The binder covers a patch on a MarR family transcriptional regulator from Actinomycetes, made up of one face of a helix and the strands and loops beside it. The binder has two helices and 94 residues. All structures and binding outcomes here are computed predictions, and none has been measured.

Target sequence: MTAVTDSPGHTESTPYLLIRLASTVDQLFADTARTHGLTAQQAHLICRLVGGPVQMAALGRQLGLEKSGLSGLVDRVERHGLVERVRDSCDRRMWWVRLTGQGQKTAHATHEEVMAGLEALTADLGPAEADLLKAVLERLLTDAPGDAAR

Starting binder: EEEEEEEEEEELEEELREAMEYYEAIQEEFNQEYPKFMKAKSILRRLERRAKGDKEKLKKIKKLKKKIDKIMDGYFEKFDKEFKKIVELQKKLQ

Structure prediction before any mutation:
């Protein structure tokens, strides 16, 4: 009667695997951003804008940045020619950030390249495995801690 | 003088409203089409992996991806043009 001693190299718990998967996705995203001459944070900014302009305050909250940090980030991306600022039509103290045409191209290319890399991670799964993975992920993300629709 | 200036401001405000409505219509159209473009590109990526080593199939797939990108570029050029118009009108109303 012999118990198998768990170690990081032999058995991995689901929480550990989730941490590793998140790191893998983050690294894929960062590597993709670098091929476009962007930091990961800069790429996150432009990807947030694909659906249309976002107010500066909302963008700061989405990226977890204070006003000065966000302004500096937007300045750098604007110098790349990827975004521009515009004042809000109703409250001139508020600013929007939007993608330029070149910014849309870059955000789209980054998104596609990340999707391709993520698809490669699951390419060897059979159809039943892929369906199960999707169903489990959907359930996990619906019940994710701290985001409850209360 | 005041009446003339007020009339000019009203005209600019109406022009801004129209430009914003047009921009929003283009955004809505794009948002409806974007998932279709992404689904098509996902399918093409899968076909590309399966066609490894088949230069003629890979060439056809690359050409189709280029066609999708060209359509997307058309939307991006519209966004850039029309949003710049909105910004210019907003500056005139300062």
């Amino acid at each position: 009667m012999t118990a198998v001693t768990d170690s990081p190299g032999h058995t991995e718990s689901t929480p550990y695997l989730l941490i590793r998967l998140a790191s893998t996705v983050d690294q894929l995203f960062a590597d993709t951003a670098r091929t476009h001459g962007l930091t990961a944070q800069q790429a996150h900014l432009i990807c947030r804008l694909v659906g249309g302009p976002v107010q500066m305050a909302a963008l700061g909250r989405q990226l977890g940045l204070e006003k000065s940090g966000l302004s500096g980030l937007v300045d750098r991306v604007e110098r790349h020619g990827l975004v521009e600022r515009v004042r809000d039509s109703c409250d001139r103290r508020m600013w929007w950030v939007r993608l330029t045409g070149q910014g849309q191209k870059t955000a789209h290319a980054t998104h596609e390249e990340v999707m391709a890399g993520l698809e490669a991670l699951t390419a060897d799964l059979g159809p039943a495995e892929a369906d199960l993975l999707k169903a489990v992920l959907e359930r996990l993300l619906t019940d994710a801690p701290g985001d409850a629709a209360r | 003088e005041e009446e003339e200036e007020e009339e000019e401001e009203e005209e600019l405000e109406e022009e801004l409203r129209e430009a914003m409505e047009y921009y929003e219509a283009i955004q809505e159209e794009f948002n409806q089409e974007y998932p279709k473009f992404m689904k098509a590109k996902s399918i093409l990526r899968r076909l590309e992996r399966r066609a490894k080593g088949d230069k003629e199939k890979l060439k056809k797939i690359k050409k189709l991806k280029k066609k999708i990108d060209k359509i997307m570029d058309g939307y991006f050029e519209k966004f850039d043009k029309e949003f710049k118009k909105i910004v210019e009108l907003q500056k005139k109303l300062q």

Each mutant changes the binder and is compared with the working design, the best one so far.

## Mutant 1

What does D69E+F76L do? In the binder's second helix, Asp69 grazes target His108, while Phe76 rests against target Gln104, Lys105 and His108.

Prediction: Binding is weaker, and no reliable pose emerges. Leucine may cover this surface less well than a ring, but the two changes cannot be separated.

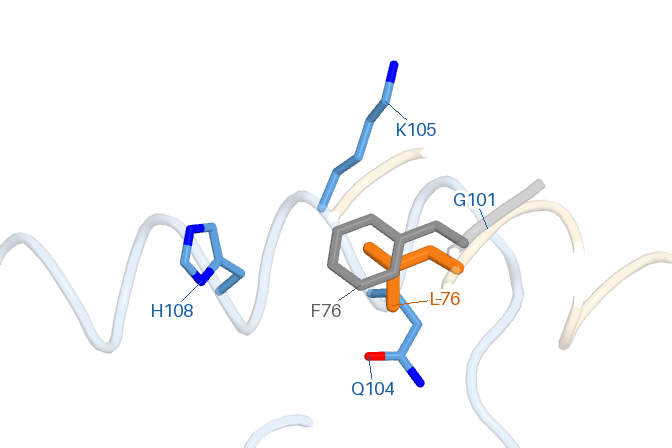
F76L, laid onto the earlier pose, faces target Gln104, Lys105 and His108, with the old side chain gray, the new one orange and target residues blue. Throughout, dashed lines are the polar contacts of just the one model drawn; only those that persist from model to model count as bonds in the text.

## Mutant 2

How does K41R+R49Q fare? In the first helix, Lys41 forms a salt bridge with target Glu112, and Arg49 brushes target Ala123.

Prediction: The mutant is predicted to bind more weakly, and its placement is uncertain. Position 41 keeps its charge while position 49 loses it, but either change could be responsible.

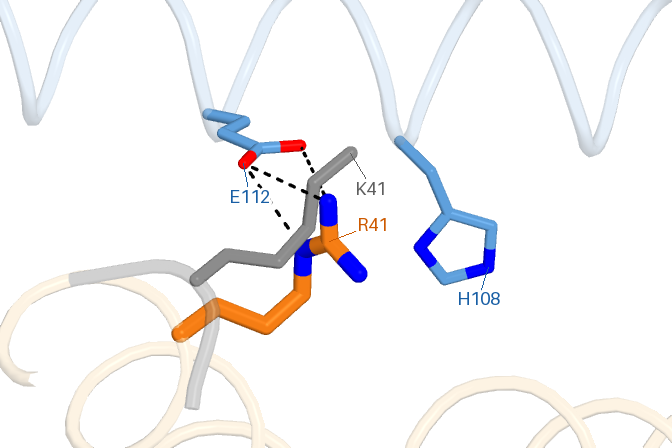
K41R is shown with target His108 and Glu112.

## Mutant 3

What about R49K alone, at that same light contact with target Ala123?

Prediction: Binding is weaker, with no trustworthy pose. Lysine is also positive, so arginine's reach or shape may matter, though its slight contact does not explain the result.

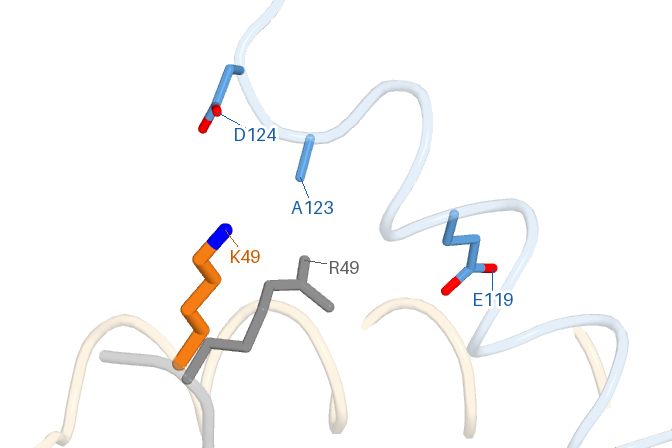
R49K is shown near target Glu119, Ala123 and Asp124.

## Mutant 4

What follows from S42H+F79L? Binder Ser42 hydrogen-bonds to target Glu119, and Phe79, on the second helix, skims target Arg98 and Gln104.

Prediction: Binding is stronger, and this becomes the working design. His42 keeps the hydrogen bond and also lies against Glu119, while Leu79 remains peripheral. Binder Asn31 gains a hydrogen bond to the backbone of target Gly51, and binder Tyr34 meets target Val50. Histidine's broader contact may help, though neither change is tested alone.

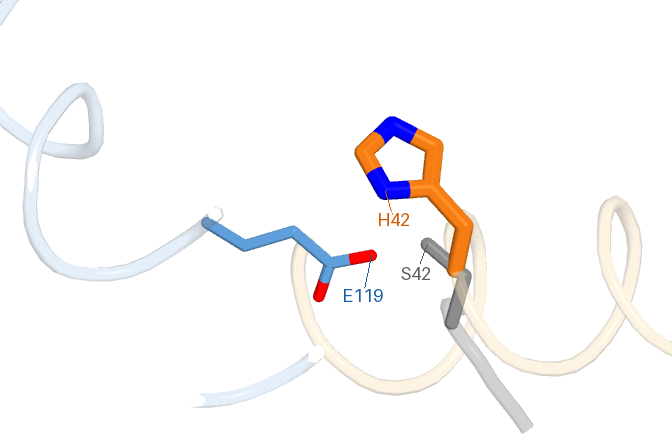
S42H is shown with target Glu119.

## Mutant 5

What happens with F83I? Binder Phe83 sits on Val86 and Arg98 in the target's strands.

Prediction: Binding is about the same, and the change is not kept. Ile83 contacts target Glu84, Arg98 and Thr100. Binder Asp80 loses its salt bridge to Arg98, while binder Glu24 gains one and Asp73 pairs with target Lys105, so gains and losses may cancel.

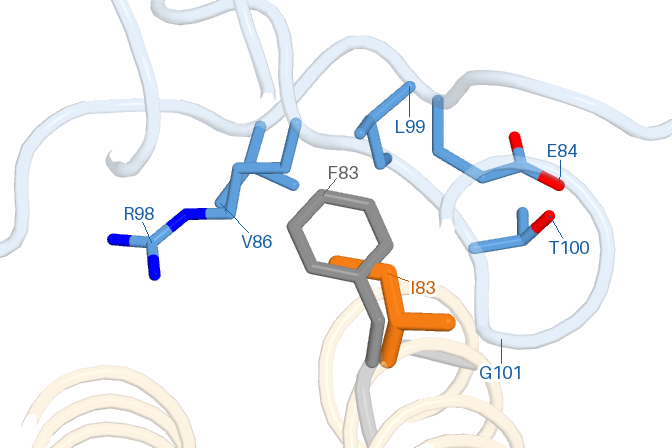
F83I is shown with target Glu84, Val86, Arg98 and Thr100, the old binder laid onto the new pose.

## Mutant 6

How does R45Y+D80A compare? Binder Arg45 forms salt bridges with target Glu112 and Glu119 and touches Ala116. Binder Asp80 pairs with target Arg98 and hydrogen-bonds to the Gly101 backbone.

Prediction: This mutant is predicted to bind far worse and cannot be placed reliably. Both changes remove a charge that complements the target, which plausibly explains the loss.

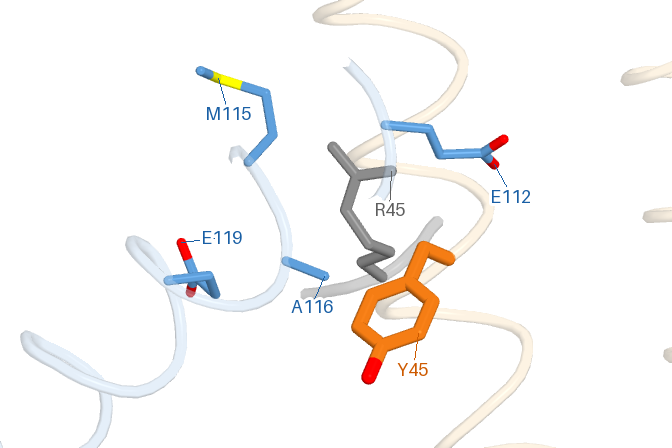
R45Y is shown with target Glu112, Met115, Ala116 and Glu119.

## Mutant 7

What does Y34F+R49P+F76Y bring? Binder Tyr34 touches target Val50 and hydrogen-bonds to His108. Arg49 grazes target Glu119 and Ala123, and Phe76 covers target Gln104, Lys105 and His108.

Prediction: Binding is much weaker, and the pose is unresolved. Proline may disrupt the first helix, but the hydroxyl removed at 34 or added at 76 could also contribute.

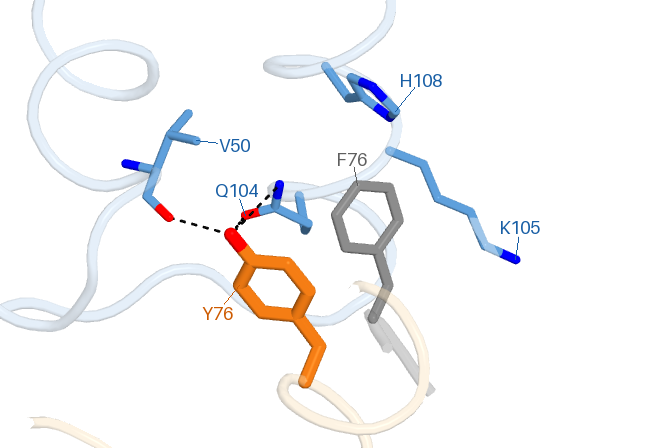
F76Y is shown with target Val50, Gln104, Lys105 and His108.

## Mutant 8

What is the effect of F76I+F83M? Binder Phe76 lies on target Gln104, Lys105 and His108, and Phe83 on target Val86 and Arg98.

Prediction: The pair is predicted to weaken binding. Met83 keeps the old partners, but Ile76 reaches only target Gly101 and Gln104, and binder Met38 loses His108. Poorer coverage of the target helix is the likelier cause.

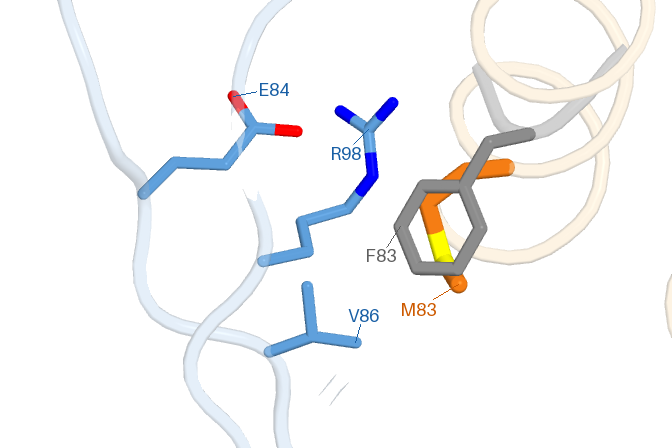
F83M is shown with target Glu84, Val86 and Arg98.

## Mutant 9

Where does R45H+M72S lead? Binder Arg45 bridges target Glu112 and Glu119, while Met72, in the second helix, only brushes target His108.

Prediction: The mutant is predicted to bind worse. His45 touches target Ala116 but loses the salt bridges, and Ser72 has no lasting contact. Binder His42 moves from target Glu119 to Met115. Histidine, shorter and mostly neutral, probably suits the acidic patch less well than arginine.

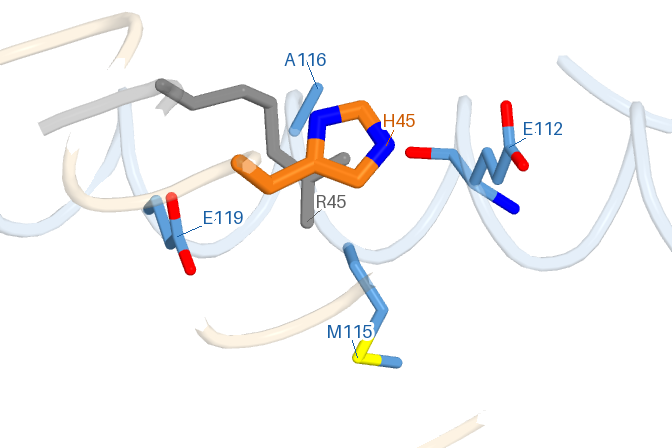
R45H is shown with target Glu112, Met115, Ala116 and Glu119.

## Mutant 10

And R45Y+D69M? Binder Arg45 pairs with target Glu112 and Glu119, and Asp69 lies at the edge of target His108.

Prediction: Binding is far weaker, with no dependable pose. Every replacement of Arg45 has now fared worse, suggesting that its charge matters, although each came with another change.

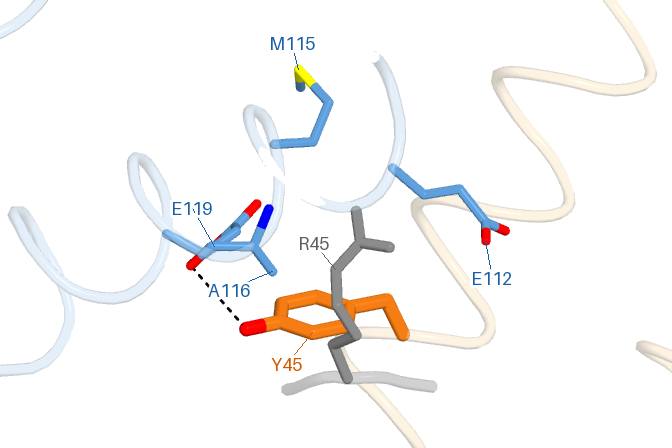
R45Y is shown facing target Glu112, Met115, Ala116 and Glu119.

## Mutant 11

What does K41Y do? Binder Lys41 lies against target Glu112 and forms a salt bridge with it.

Prediction: Binding is essentially unchanged, so Lys41 stays. Tyr41 contacts target His108 and Glu112 and hydrogen-bonds to His108, while binder Tyr34 and Met38 lose their hold on that histidine. The ring seems to trade old contacts for new ones.

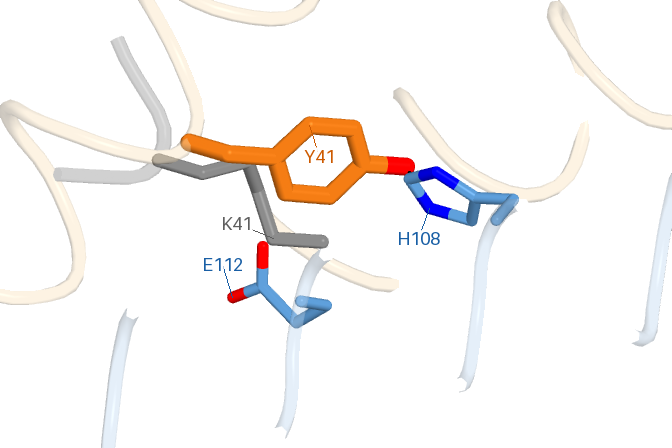
K41Y is shown with target His108 and Glu112.

## Mutant 12

How does M38Y turn out? Binder Met38, in the first helix, rests on target His108, His111 and Glu112.

Prediction: The mutant is predicted to bind far more tightly and becomes the working design. Tyr38 lies on target Glu112 and Met115. Binder Phe30 now meets His108, and Gln27 hydrogen-bonds to the backbone of target Val50. Binder Tyr34 loses its Val50 and His108 contacts, and Arg45 its bridge to Glu112. The broad ring probably seats the helix better overall.

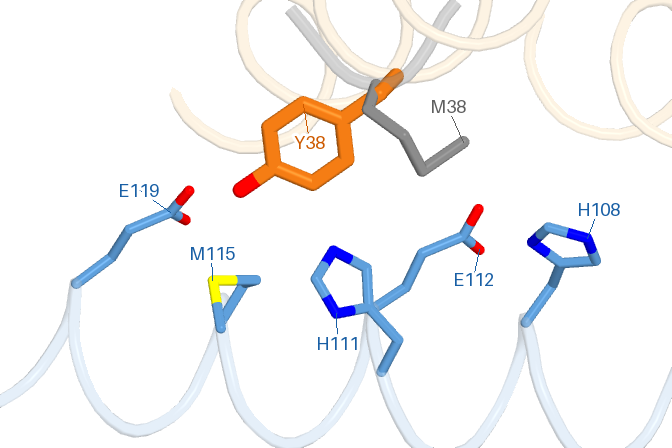
M38Y is shown with target His108, His111, Glu112 and Met115.

## Mutant 13

What comes of F76M, where the binder's ring spans target Gln104, Lys105 and His108?

Prediction: This single change is predicted to weaken binding greatly, leaving no credible pose. Methionine is hydrophobic too, so the site appears to need phenylalanine's flat, rigid shape.

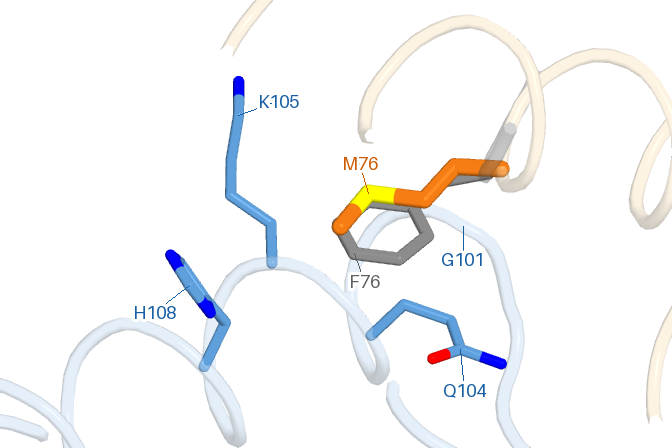
F76M is shown with target Gly101, Gln104, Lys105 and His108.

## Mutant 14

How does K41N+M72N+D73Y perform? Binder Lys41 pairs with target Glu112, Met72 contacts target His108, and Asp73 touches target Lys105.

Prediction: Binding is weaker, and the pose shifts. Asn41 touches Glu112 without a salt bridge, Asn72 only skims the target, and Tyr73 lies on target Gln104 and Lys105. Binder Arg45 gains contacts, but Tyr23 loses target Pro53 and Arg98, and Gln27 loses Val50. That looser grip on the loop side may outweigh the gains.

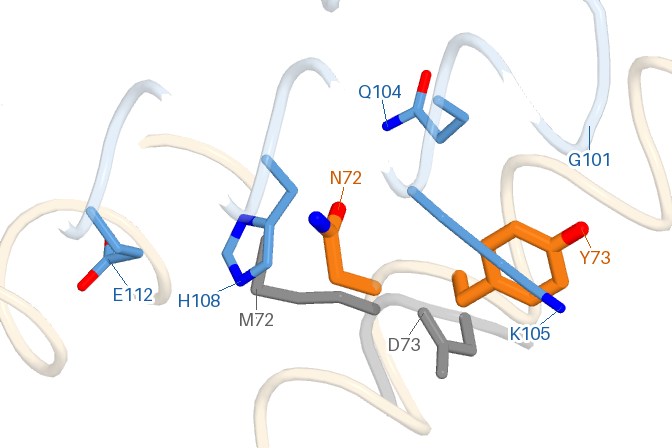
D73Y and M72N are shown with target Gln104, Lys105 and His108.

## Mutant 15

What happens with M20W+E24F+K63E? Early in the first helix, Met20 grazes target Ser89. Neither Glu24 nearby nor Lys63 in the second helix has a steady target contact.

Prediction: The mutant is predicted to bind better, and all three changes are carried forward. Trp20 rests on target Val86 and hydrogen-bonds to Ser89, Phe24 meets target Pro53, and Glu63 stays clear. The rings likely extend the interface over nonpolar surface, though no change is isolated.

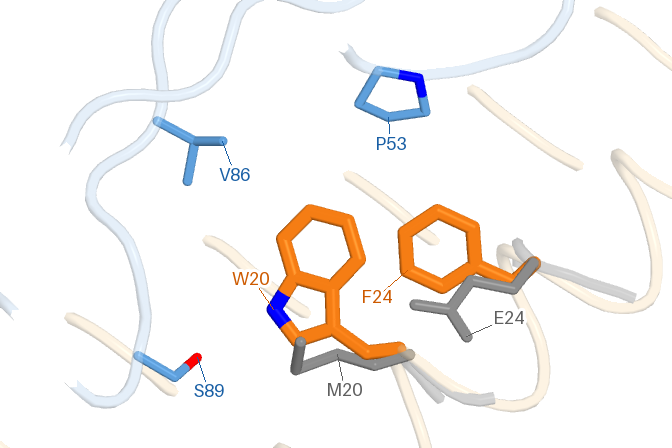
M20W and E24F are shown with target Pro53, Val86 and Ser89.

## Mutant 16

What does F76A+F83Y yield? Binder Phe76 covers target Gly101, Gln104, Lys105 and His108, and Phe83 covers target Glu84, Val86 and Arg98.

Prediction: Binding is much weaker. Ala76 retains only Gly101 and Lys105, and Tyr83 retains Val86 and Arg98. Binder Gln27 and Phe30 gain target Gln104, while Gln27 and Asn31 lose contacts at target Gly51. The gap left by the ring at 76 probably unsettles this region.

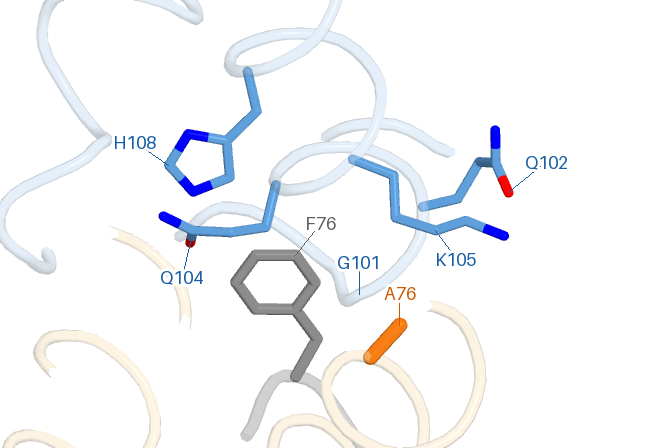
F76A is shown with target Gly101, Gln104, Lys105 and His108.

## Mutant 17

What about F83A, which removes the binder's ring from target Glu84, Val86 and Arg98?

Prediction: Binding stays about level, and Phe83 is retained. Ala83 touches only Arg98, while binder Leu16 and Gln90 pick up contacts with target Ser89 and Arg87. As with isoleucine, the ring seems dispensable, perhaps because neighbours compensate.

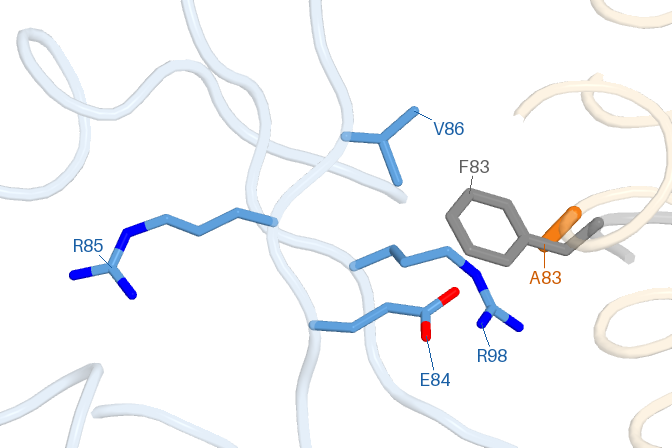
F83A is shown with target Glu84, Val86 and Arg98.

## Mutant 18

How does D73Y+F76Y+Q90N fare? Binder Asp73 forms a salt bridge with target Lys105, Phe76 spans the target from Gly101 to His108, and Gln90 hydrogen-bonds to the backbone of target Arg87.

Prediction: It is predicted to bind far more weakly. Tyr73 touches Lys105 without the charge pairing, Tyr76 loses Gly101 and His108, and Asn90 touches target Val86 in place of the hydrogen bond. Any of these losses could contribute.

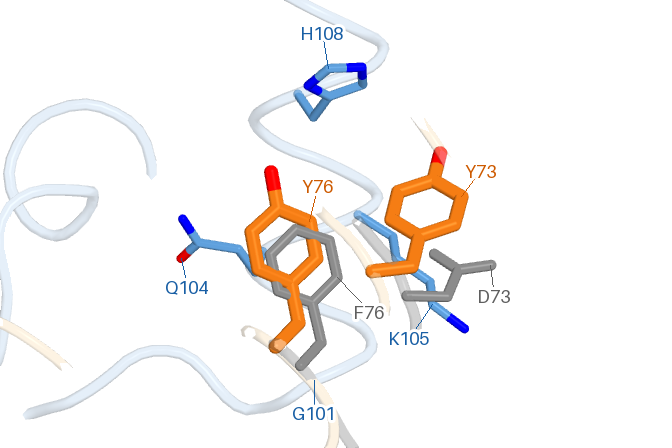
F76Y and D73Y are shown with target Gly101, Gln104, Lys105 and His108.

## What does this target want from a binder?

The best design is mutant 15, carrying M20W+E24F+M38Y+S42H+K63E+F79L. Its predicted binding is far stronger than the starting binder's, and its interface is modelled with confidence.

Final binder: EEEEEEEEEEELEEELREAWEYYFAIQEEFNQEYPKFYKAKHILRRLERRAKGDKEKLKKIKELKKKIDKIMDGYFEKLDKEFKKIVELQKKLQ

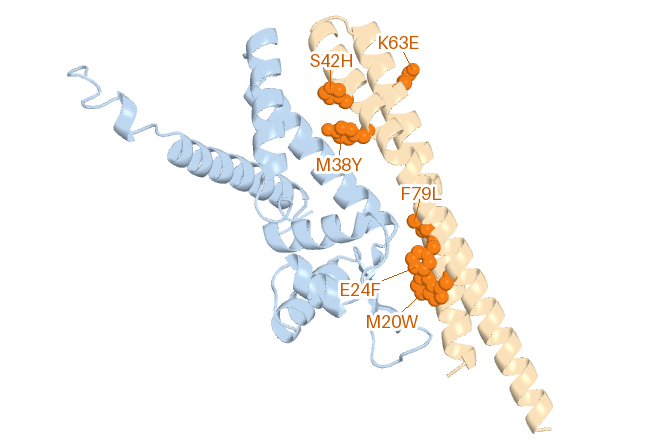
The final complex shows the target in pale blue and the binder in pale orange, with side chains that differ from the start as orange spheres.

Along the target helix, the predictions favor aromatic rings. The clearest cases are binder Tyr38, against target His111, Glu112 and Met115, and binder Phe76, across target Gly101, Gln104, Lys105 and His108. Both are supported by single changes.

They also favor complementary polar groups: binder Arg45, Arg49 and His42 at target Glu119, Asp73 at target Lys105, and Asp80 at target Arg98. Most of this evidence comes from combined changes, although Arg49 outperforms lysine directly.

Over the target's loops and strands, the favored design places Trp20 at Val86 and Ser89, and Tyr23 and Phe24 at Pro53. Binder Gln27 and Asn31 supply hydrogen bonds to the target backbone at Val50 and Gly51.

There is latitude at binder position 83, which accepts isoleucine or alanine, and at 41, which accepts tyrosine. The predictions argue against giving up the arginines at 45 and 49, and against replacing Phe76, even with another hydrophobic or aromatic residue.